Q: What is the target, and where does the binder sit?

A: It is a DUF2642 domain-containing protein from Lacticaseibacillus, possibly just one domain. An antibody Fv covers a lysine-rich patch of strands and adjoining loops. Every binding effect here is a prediction drawn from modeled structures, not a measurement.

Q: Here is the target: MLMAQRTTEIISILEDALLTKRPVQIHTIDKRKLHGVIDAITPGQVKPYADRSTVTITTAKGETRVQEYAIAKIAWA

And the starting Fv: VH: DVQLQQSGAELVRPGASVKLSCKASGYSLTKIALHWVKQTPVHGLEWIGAIVPLIDFDAYSQKFKGKATKTADKSSSTAYMELRSLTSEDSAVYYCTINSLGSEDSDYWGQGTLVTVSS VL: DIVMTQSPKSMSMSVGERVTLSCKASENVGDDLSWYQQKPEQSPKLLIYGASTRYTGVPDRFTGSGSATDFTLTLSSVQAEDLADYYCGQDYDDPWTFGAGTKLELK

Predicted starting complex, target first:
Amino acid sequence: MLMAQRTTEIISILEDALLTKRPVQIHTIDKRKLHGVIDAITPGQVKPYADRSTVTITTAKGETRVQEYAIAKIAWA
Amino acid sequence: DVQLQQSGAELVRPGASVKLSCKASGYSLTKIALHWVKQTPVHGLEWIGAIVPLIDFDAYSQKFKGKATKTADKSSSTAYMELRSLTSEDSAVYYCTINSLGSEDSDYWGQGTLVTVSS
Amino acid sequence: DIVMTQSPKSMSMSVGERVTLSCKASENVGDDLSWYQQKPEQSPKLLIYGASTRYTGVPDRFTGSGSATDFTLTLSSVQAEDLADYYCGQDYDDPWTFGAGTKLELK
């Protein structure tokens, strides 16, 4: 719990990372580790997922997508 | 057909620098990552890092930060790696590769460049 | 760094025998595990990615299995052209790391 990151901080870093293109390190709730540059944050378009954002990130493995809600931690790399 | 052509063997003195090249033919170094891998008999295969030229992103194994610098020239589809402050520990075969741990039909390796550091 | 441990270090086989090679990760790498073949004087070639998916053109006698920490490469019937070094590598976390390899020799 002490290492838990607040949702508002995660969103703030995501937005800054998208704007600045600074690399980030992301840990997901299913234990994925992603290191790369955020290309896009895309809101959900259909119910019930209209309030879910998809984060597109380019890593050394290529482009991948992760749901914003699945991000447990984000930090500047 | 995609080919990765690496520069020729290097015989260099300790303390010098060397710049290795990897030219991709039949393929553009735009949205994909190019990786560098070191191979020695003692340590086997070691990942040095990757570069994604389109977005100016690179990643390095911590071991090679400060030792290796990766760059790319998108117009010539050529990737470069400079090794500085060479020691005998840098003697190895160096490979460039595209998606070497990949998920698609994109397993391309250069032929390797032998670097020998001798006093 | 995630340590990849391969066993055996080497083995001698006759043509037609079944071979099982082991690769163990020091941490859970999910399915982010690849197998490579390297013949003398050549660069590595991808055999298996995603733990179990055969790369294009790889004969079906090569089978990858396992997940998380324990992975296996099986050759159902070894051929003379399979003489090579075999490496596993993970791309789950930086730095990407490889096992020390298994040398496959003919008797």
């Amino acid at each position: 719990m002490l290492m838990a990151q607040r949702t508002t901080e995660i969103i703030s870093i995501l937005e800054d990372a998208l704007l600045t293109k600074r690399p980030v390190q992301i840990h997901t709730i299913d234990k994925r580790k992603l290191h790369g540059v955020i290309d896009a944050i895309t809101p959900g378009q259909v119910k019930p997922y209209a309030d879910r954002s998809t984060v597109t990130i380019t890593t050394a493995k290529g482009e991948t997508r992760v749901q914003e809600y699945a991000i447990a931690k984000i930090a500047w790399a | 057909d995609v080919q990765l052509q690496q520069s020729g063997a290097e015989l260099v003195r300790p303390g010098a620098s060397v710049k290795l090249s990897c030219k991709a033919s039949g393929y553009s170094l735009t949205k994909i990552a190019l990786h560098w891998v070191k191979q020695t008999p003692v340590h086997g295969l070691e990942w040095i890092g990757a570069i994604v030229p389109l977005i100016d992103f690179d990643a390095y194994s911590q071991k090679f930060k400060g030792k290796a610098t990766k760059t790319a020239d998108k117009s010539s589809s050529t990737a470069y790696m400079e090794l500085r402050s060479l020691t005998s520990e840098d003697s190895a075969v160096y490979y460039c590769t595209i998606n070497s741990l990949g998920s698609e039909d994109s397993d391309y390796w250069g032929q390797g460049t032998l670097v020998t550091v001798s006093s | 760094d995630i340590v990849m441990t391969q066993s055996p270090k080497s083995m001698s086989m006759s043509v037609g025998e079944r071979v099982t090679l082991s690769c163990k990760a020091s941490e859970n790498v999910g399915d982010d595990l690849s197998w490579y073949q390297q013949k003398p004087e050549q660069s590595p070639k991808l055999l298996i990615y995603g733990a179990s998916t055969r790369y294009t053109g790889v004969p079906d006698r090569f089978t990858g299995s396992g997940s998380a920490t324990d992975f296996t490469l099986t050759l159902s019937s070894v051929q003379a052209e399979d003489l090579a070094d075999y490496y596993c590598g993970q791309d789950y976390d930086d730095p990407w790391t490889f096992g020390a390899g298994t040398k496959l020799e003919l008797k």

How are residues labelled?

A: HC and LC mark the binder's heavy and light chains, each numbered sequentially.

Q: Would LC D91N with LC D94L make the binder better?

A: Probably not; it looks worse. In CDR-L3, D91 forms a salt bridge with target K61, and D94 hydrogen-bonds to target H35. The variant has no reliable pose. Removing both carboxylates may weaken these polar anchors, though their effects cannot be separated.

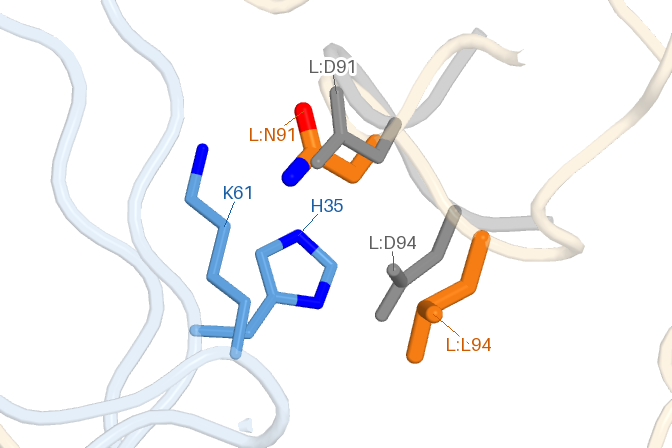
LC D91N and LC D94L near target H35 and K61, with old side chains gray, new ones orange and target residues blue. Dashes in these pictures mark polar contacts in a single prediction; some don't hold up in repeat predictions, and the text doesn't count them.

Q: Is it correct that HC F57N outperforms the current lead?

A: No; it is predicted to underperform. This CDR-H2 ring lies across target P23, H35, G36 and V37. Small, polar asparagine probably cannot cover that surface, and no dependable pose emerges.

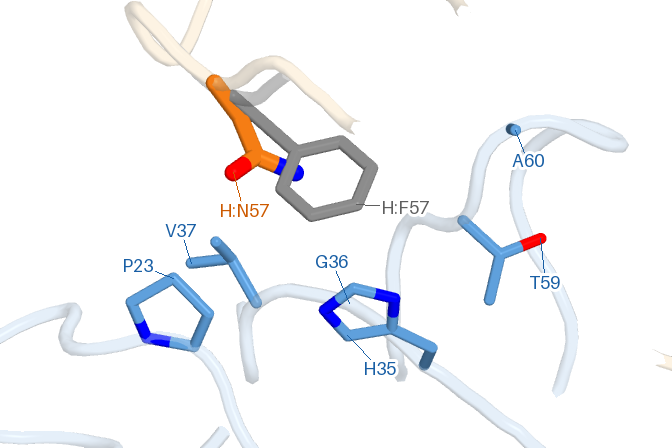
HC F57N beside target P23, H35, G36 and V37.

Q: Tell me whether HC I55V leaves binding better or worse.

A: Better, by prediction, so it becomes the current lead. Both side chains pack from CDR-H2 against target V37 and T58. The shorter valine may fit more comfortably, but the unchanged contacts do not explain the gain.

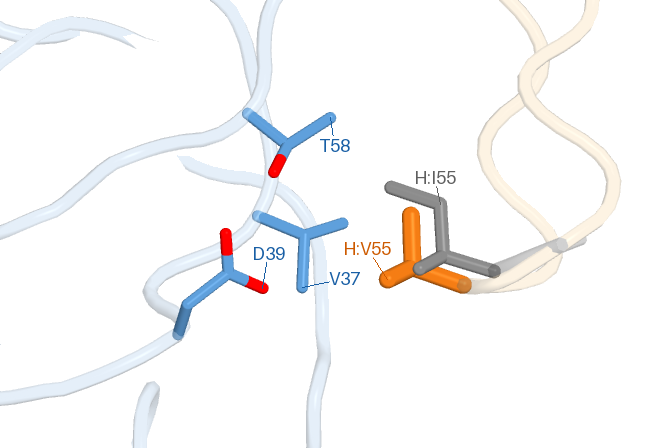
HC I55V beside target V37, D39 and T58.

Q: Predict the direction in which HC A33I shifts affinity.

A: Downward; affinity likely drops sharply. In CDR-H1, the alanine rests against target A60, a loop residue. Isoleucine yields no trustworthy pose, suggesting too little room for its bulk.

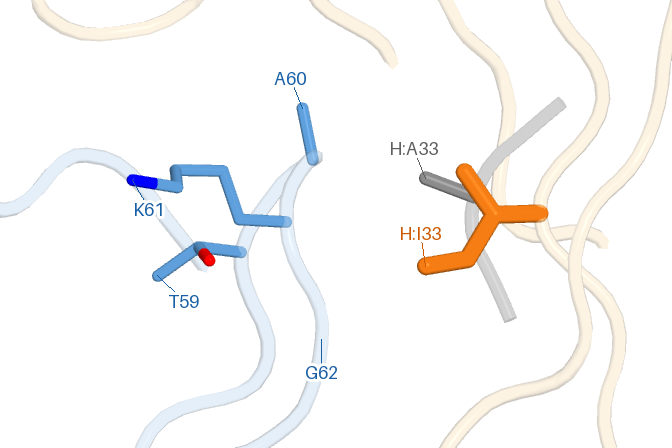
HC A33I beside target T59, A60, K61 and G62.

Q: Would HC F57N help now that HC V55 is in place?

A: Probably not; it looks far worse. Here the phenylalanine also reaches target T59. Asparagine again leaves the pose uncertain, consistent with losing a broad packing surface.

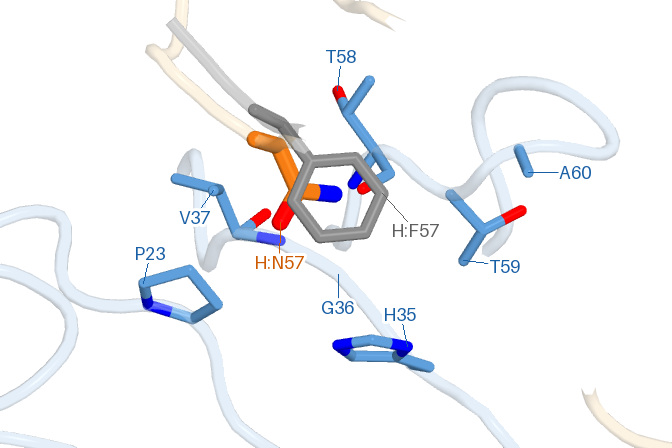
HC F57N near target P23, H35, V37 and T59.

Q: Is it correct that HC T30D with LC W96Y outperforms the current lead?

A: Yes, by a wide predicted margin, and both edits carry forward. In this background, the CDR-L3 tryptophan only grazes target A60, whereas tyrosine packs against target K61. HC L101 also gains a backbone-to-backbone hydrogen bond with target E63. HC position 30 makes no lasting contact either way. The smaller ring may let the target loop settle, but neither edit is tested alone.

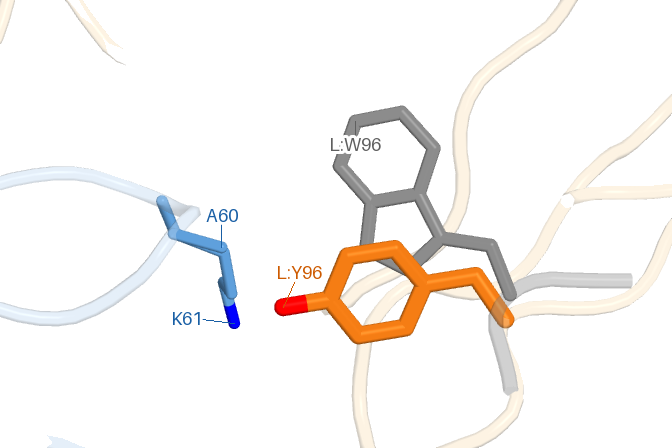
LC W96Y beside target A60 and K61.

Q: Tell me whether HC S103D with LC D94L leaves binding better or worse.

A: Much worse, as modeled. Leucine packs against target H35 but cannot keep the aspartate's hydrogen bond. HC F57 loses target T59, while HC L101 gains target G62. HC position 103, in CDR-H3, has no stable contact before or after. The lost bond is a plausible cause, though the added charge could also matter.

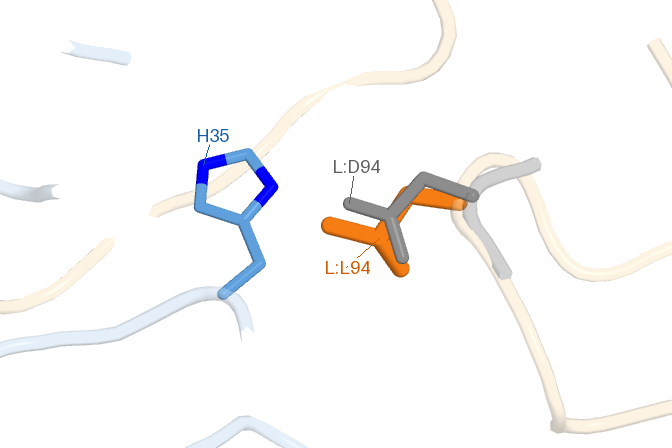
LC D94L beside target H35.

Q: Predict how HC K31S with LC Y55K shifts affinity.

A: Downward; affinity likely falls steeply, and the pose becomes uncertain. Neither original residue, in CDR-H1 and CDR-L2 respectively, holds the target consistently, so contacts do not explain this.

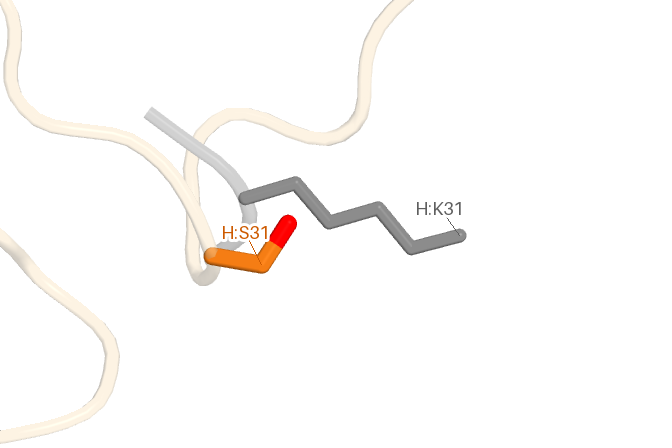
HC K31S, with no target residue close enough to draw.

Q: Would HC H35T with HC V55A make the binder better?

A: Probably not; it looks far worse, without a reliable pose. The CDR-H1 histidine packs against target A60 and hydrogen-bonds to its backbone, while the valine touches target V37 and T58. Shortening both may leave gaps at two anchoring points.

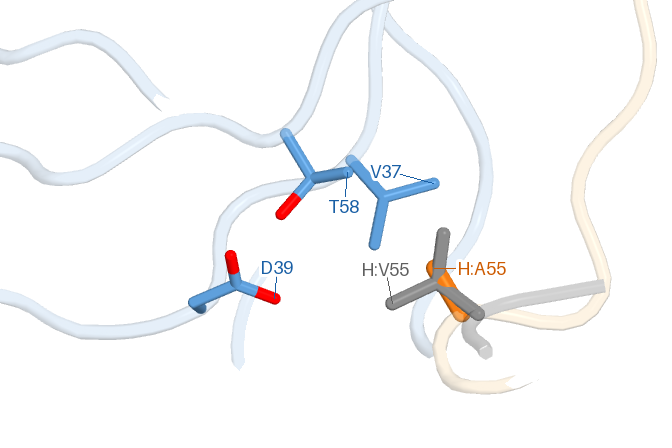
HC V55A beside target V37, D39 and T58.

Q: Is it correct that HC F57Y with LC D32Y outperforms the current lead?

A: No; it is predicted to fall far short, with no convincing pose. One edit adds a hydroxyl to the ring covering target P23 and V37. The other removes the CDR-L1 salt bridge to target K61. Either could be responsible.

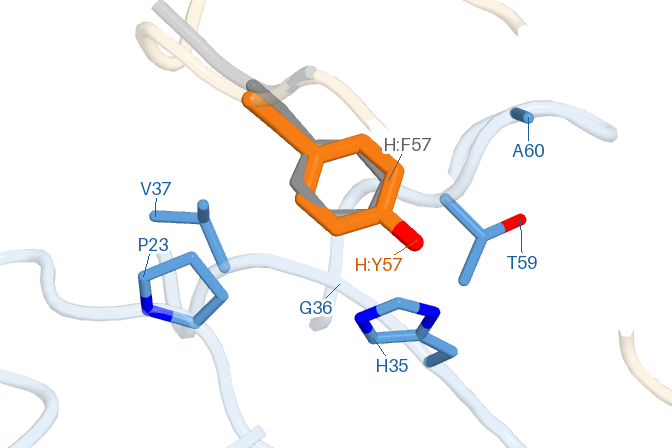
HC F57Y near target P23, H35, V37 and T59.

Q: Tell me whether LC E27L with LC Y92L leaves binding better or worse.

A: Much worse in the prediction, which settles on no dependable pose. E27, in CDR-L1, has no persistent contact. Y92, in CDR-L3, packs against target K33 and hydrogen-bonds to the backbone of target K31. Leucine lacks its ring and hydroxyl, a possible but unisolated cause.

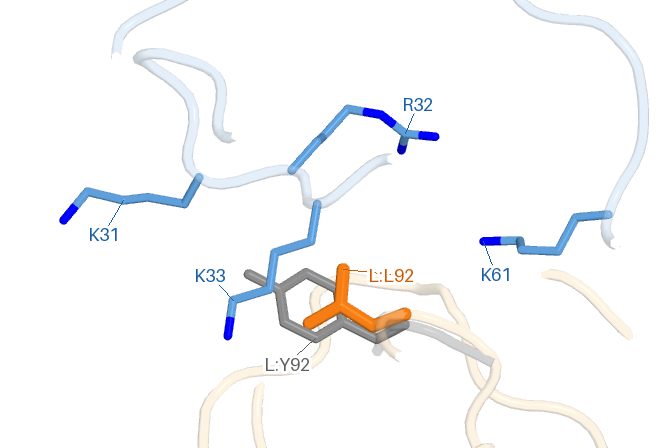
LC Y92L near target K31, R32, K33 and K61.

Q: Predict how HC F57Q shifts affinity.

A: Downward; affinity likely drops a long way, and the pose is unresolved. Glutamine is longer than asparagine, yet apparently no substitute for a flat, nonpolar ring across target P23, G36 and V37.

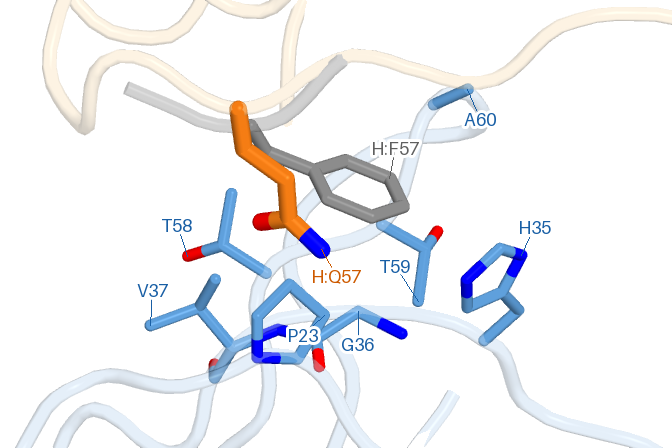
HC F57Q near target P23, H35, G36 and V37.

Q: Would HC S106F with LC D94E make the binder better?

A: Probably not; it looks unchanged, so the current lead stays. Glutamate keeps the hydrogen bond to target H35 and adds packing, suggesting either acid can serve. HC position 106, in CDR-H3, makes no lasting contact with either side chain.

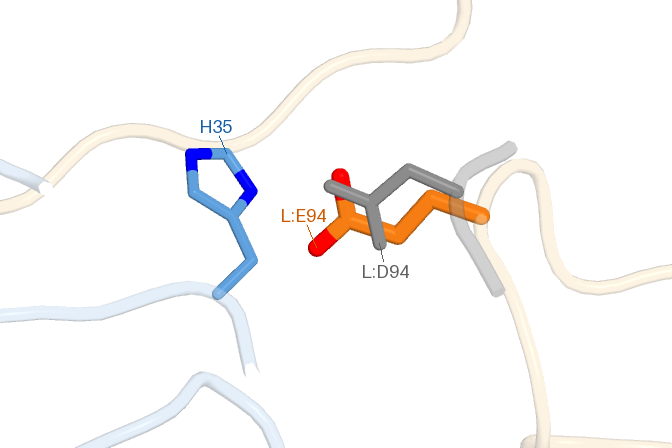
LC D94E beside target H35.

Q: Is it correct that HC G102K with LC G30L outperforms the current lead?

A: Yes, it is predicted to, and both edits are kept. Neither glycine has a stable contact. The CDR-H3 lysine packs against target E63 and forms a salt bridge with it. The CDR-L1 leucine packs against target K31 and R32, whose long side chains offer nonpolar surface. Either or both may contribute.

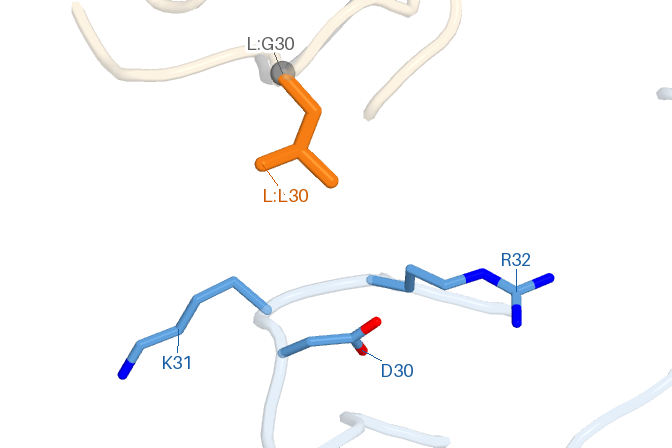
LC G30L beside target D30, K31 and R32.

Q: Tell me whether HC A33V with HC H35L leaves binding better or worse.

A: Far worse, as computed. Valine still packs against target A60, but leucine only brushes it and loses the histidine's backbone hydrogen bond. HC N99 loses its bond to the target K61 backbone, and HC L101 loses target T58. New packing by HC A50, HC V52 and LC Y96 apparently cannot replace these contacts.

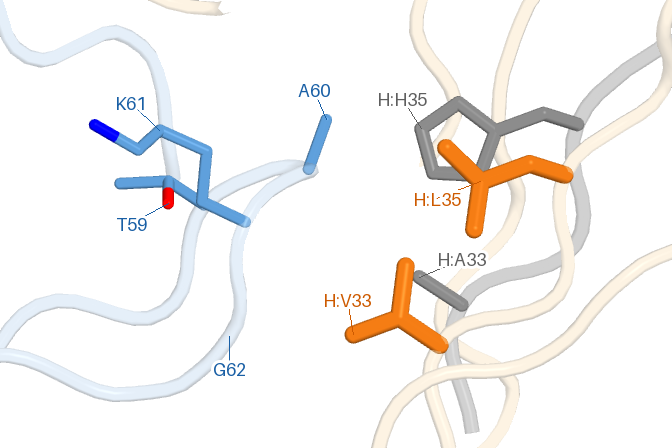
HC A33V and HC H35L beside target T59, A60, K61 and G62.

Q: Predict how HC F57Y with HC L101M shifts affinity.

A: Downward; affinity likely drops sharply. Tyrosine keeps most of the ring's packing and hydrogen-bonds to the target H35 backbone, but loses target T59. Methionine still touches target T58, yet the backbone bond to target E63 disappears, as does the HC K102 salt bridge. CDR-H3 may have shifted, through either edit.

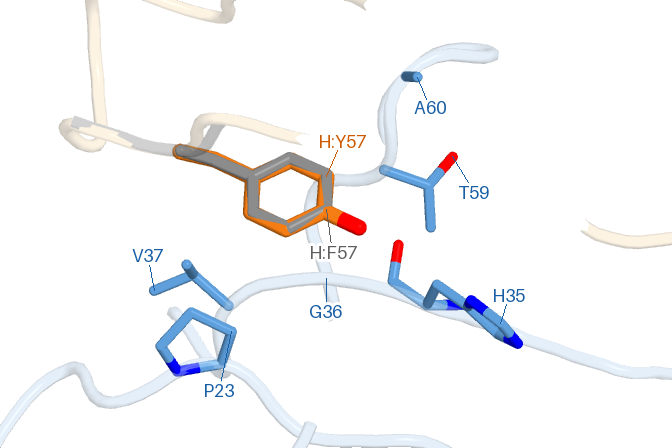
HC F57Y near target P23, H35, V37 and T59.

Q: Which design is best overall?

A: The one carrying HC T30D, HC I55V, HC G102K, LC G30L and LC W96Y. It is predicted to bind far better than the start, with a confidently modeled interface.

Its sequence is: VH: DVQLQQSGAELVRPGASVKLSCKASGYSLDKIALHWVKQTPVHGLEWIGAIVPLVDFDAYSQKFKGKATKTADKSSSTAYMELRSLTSEDSAVYYCTINSLKSEDSDYWGQGTLVTVSS VL: DIVMTQSPKSMSMSVGERVTLSCKASENVLDDLSWYQQKPEQSPKLLIYGASTRYTGVPDRFTGSGSATDFTLTLSSVQAEDLADYYCGQDYDDPYTFGAGTKLELK

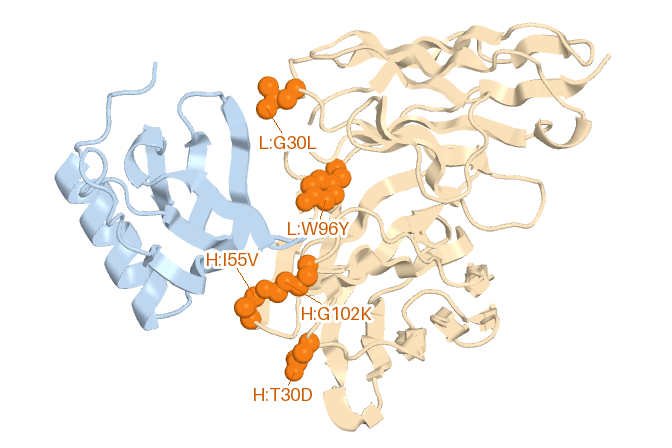
The whole final complex, with the target pale blue, the binder pale orange and the changed side chains as orange spheres.

Q: What does this target want from a binder?

A: The predictions favor a close, polar fit around target A60 and K61: small HC A33, backbone hydrogen bonds from HC H35 and HC N99, acidic LC D32 and LC D91, and tyrosine at LC 96. Beside target V37, they favor phenylalanine at HC 57 and valine at HC 55.

Target K33 pairs with LC Y92 and LC D93, and target H35 appears to suit an acid at LC 94. At the edges, the best model has HC L101 and HC K102 holding target E63, and LC L30 against target K31 and R32.

The predictions argue against amides at HC 57 and bulk at HC 33. Less certainly, since those edits come in pairs, they discourage tyrosine at HC 57 and trading hydrogen-bonding residues for leucine.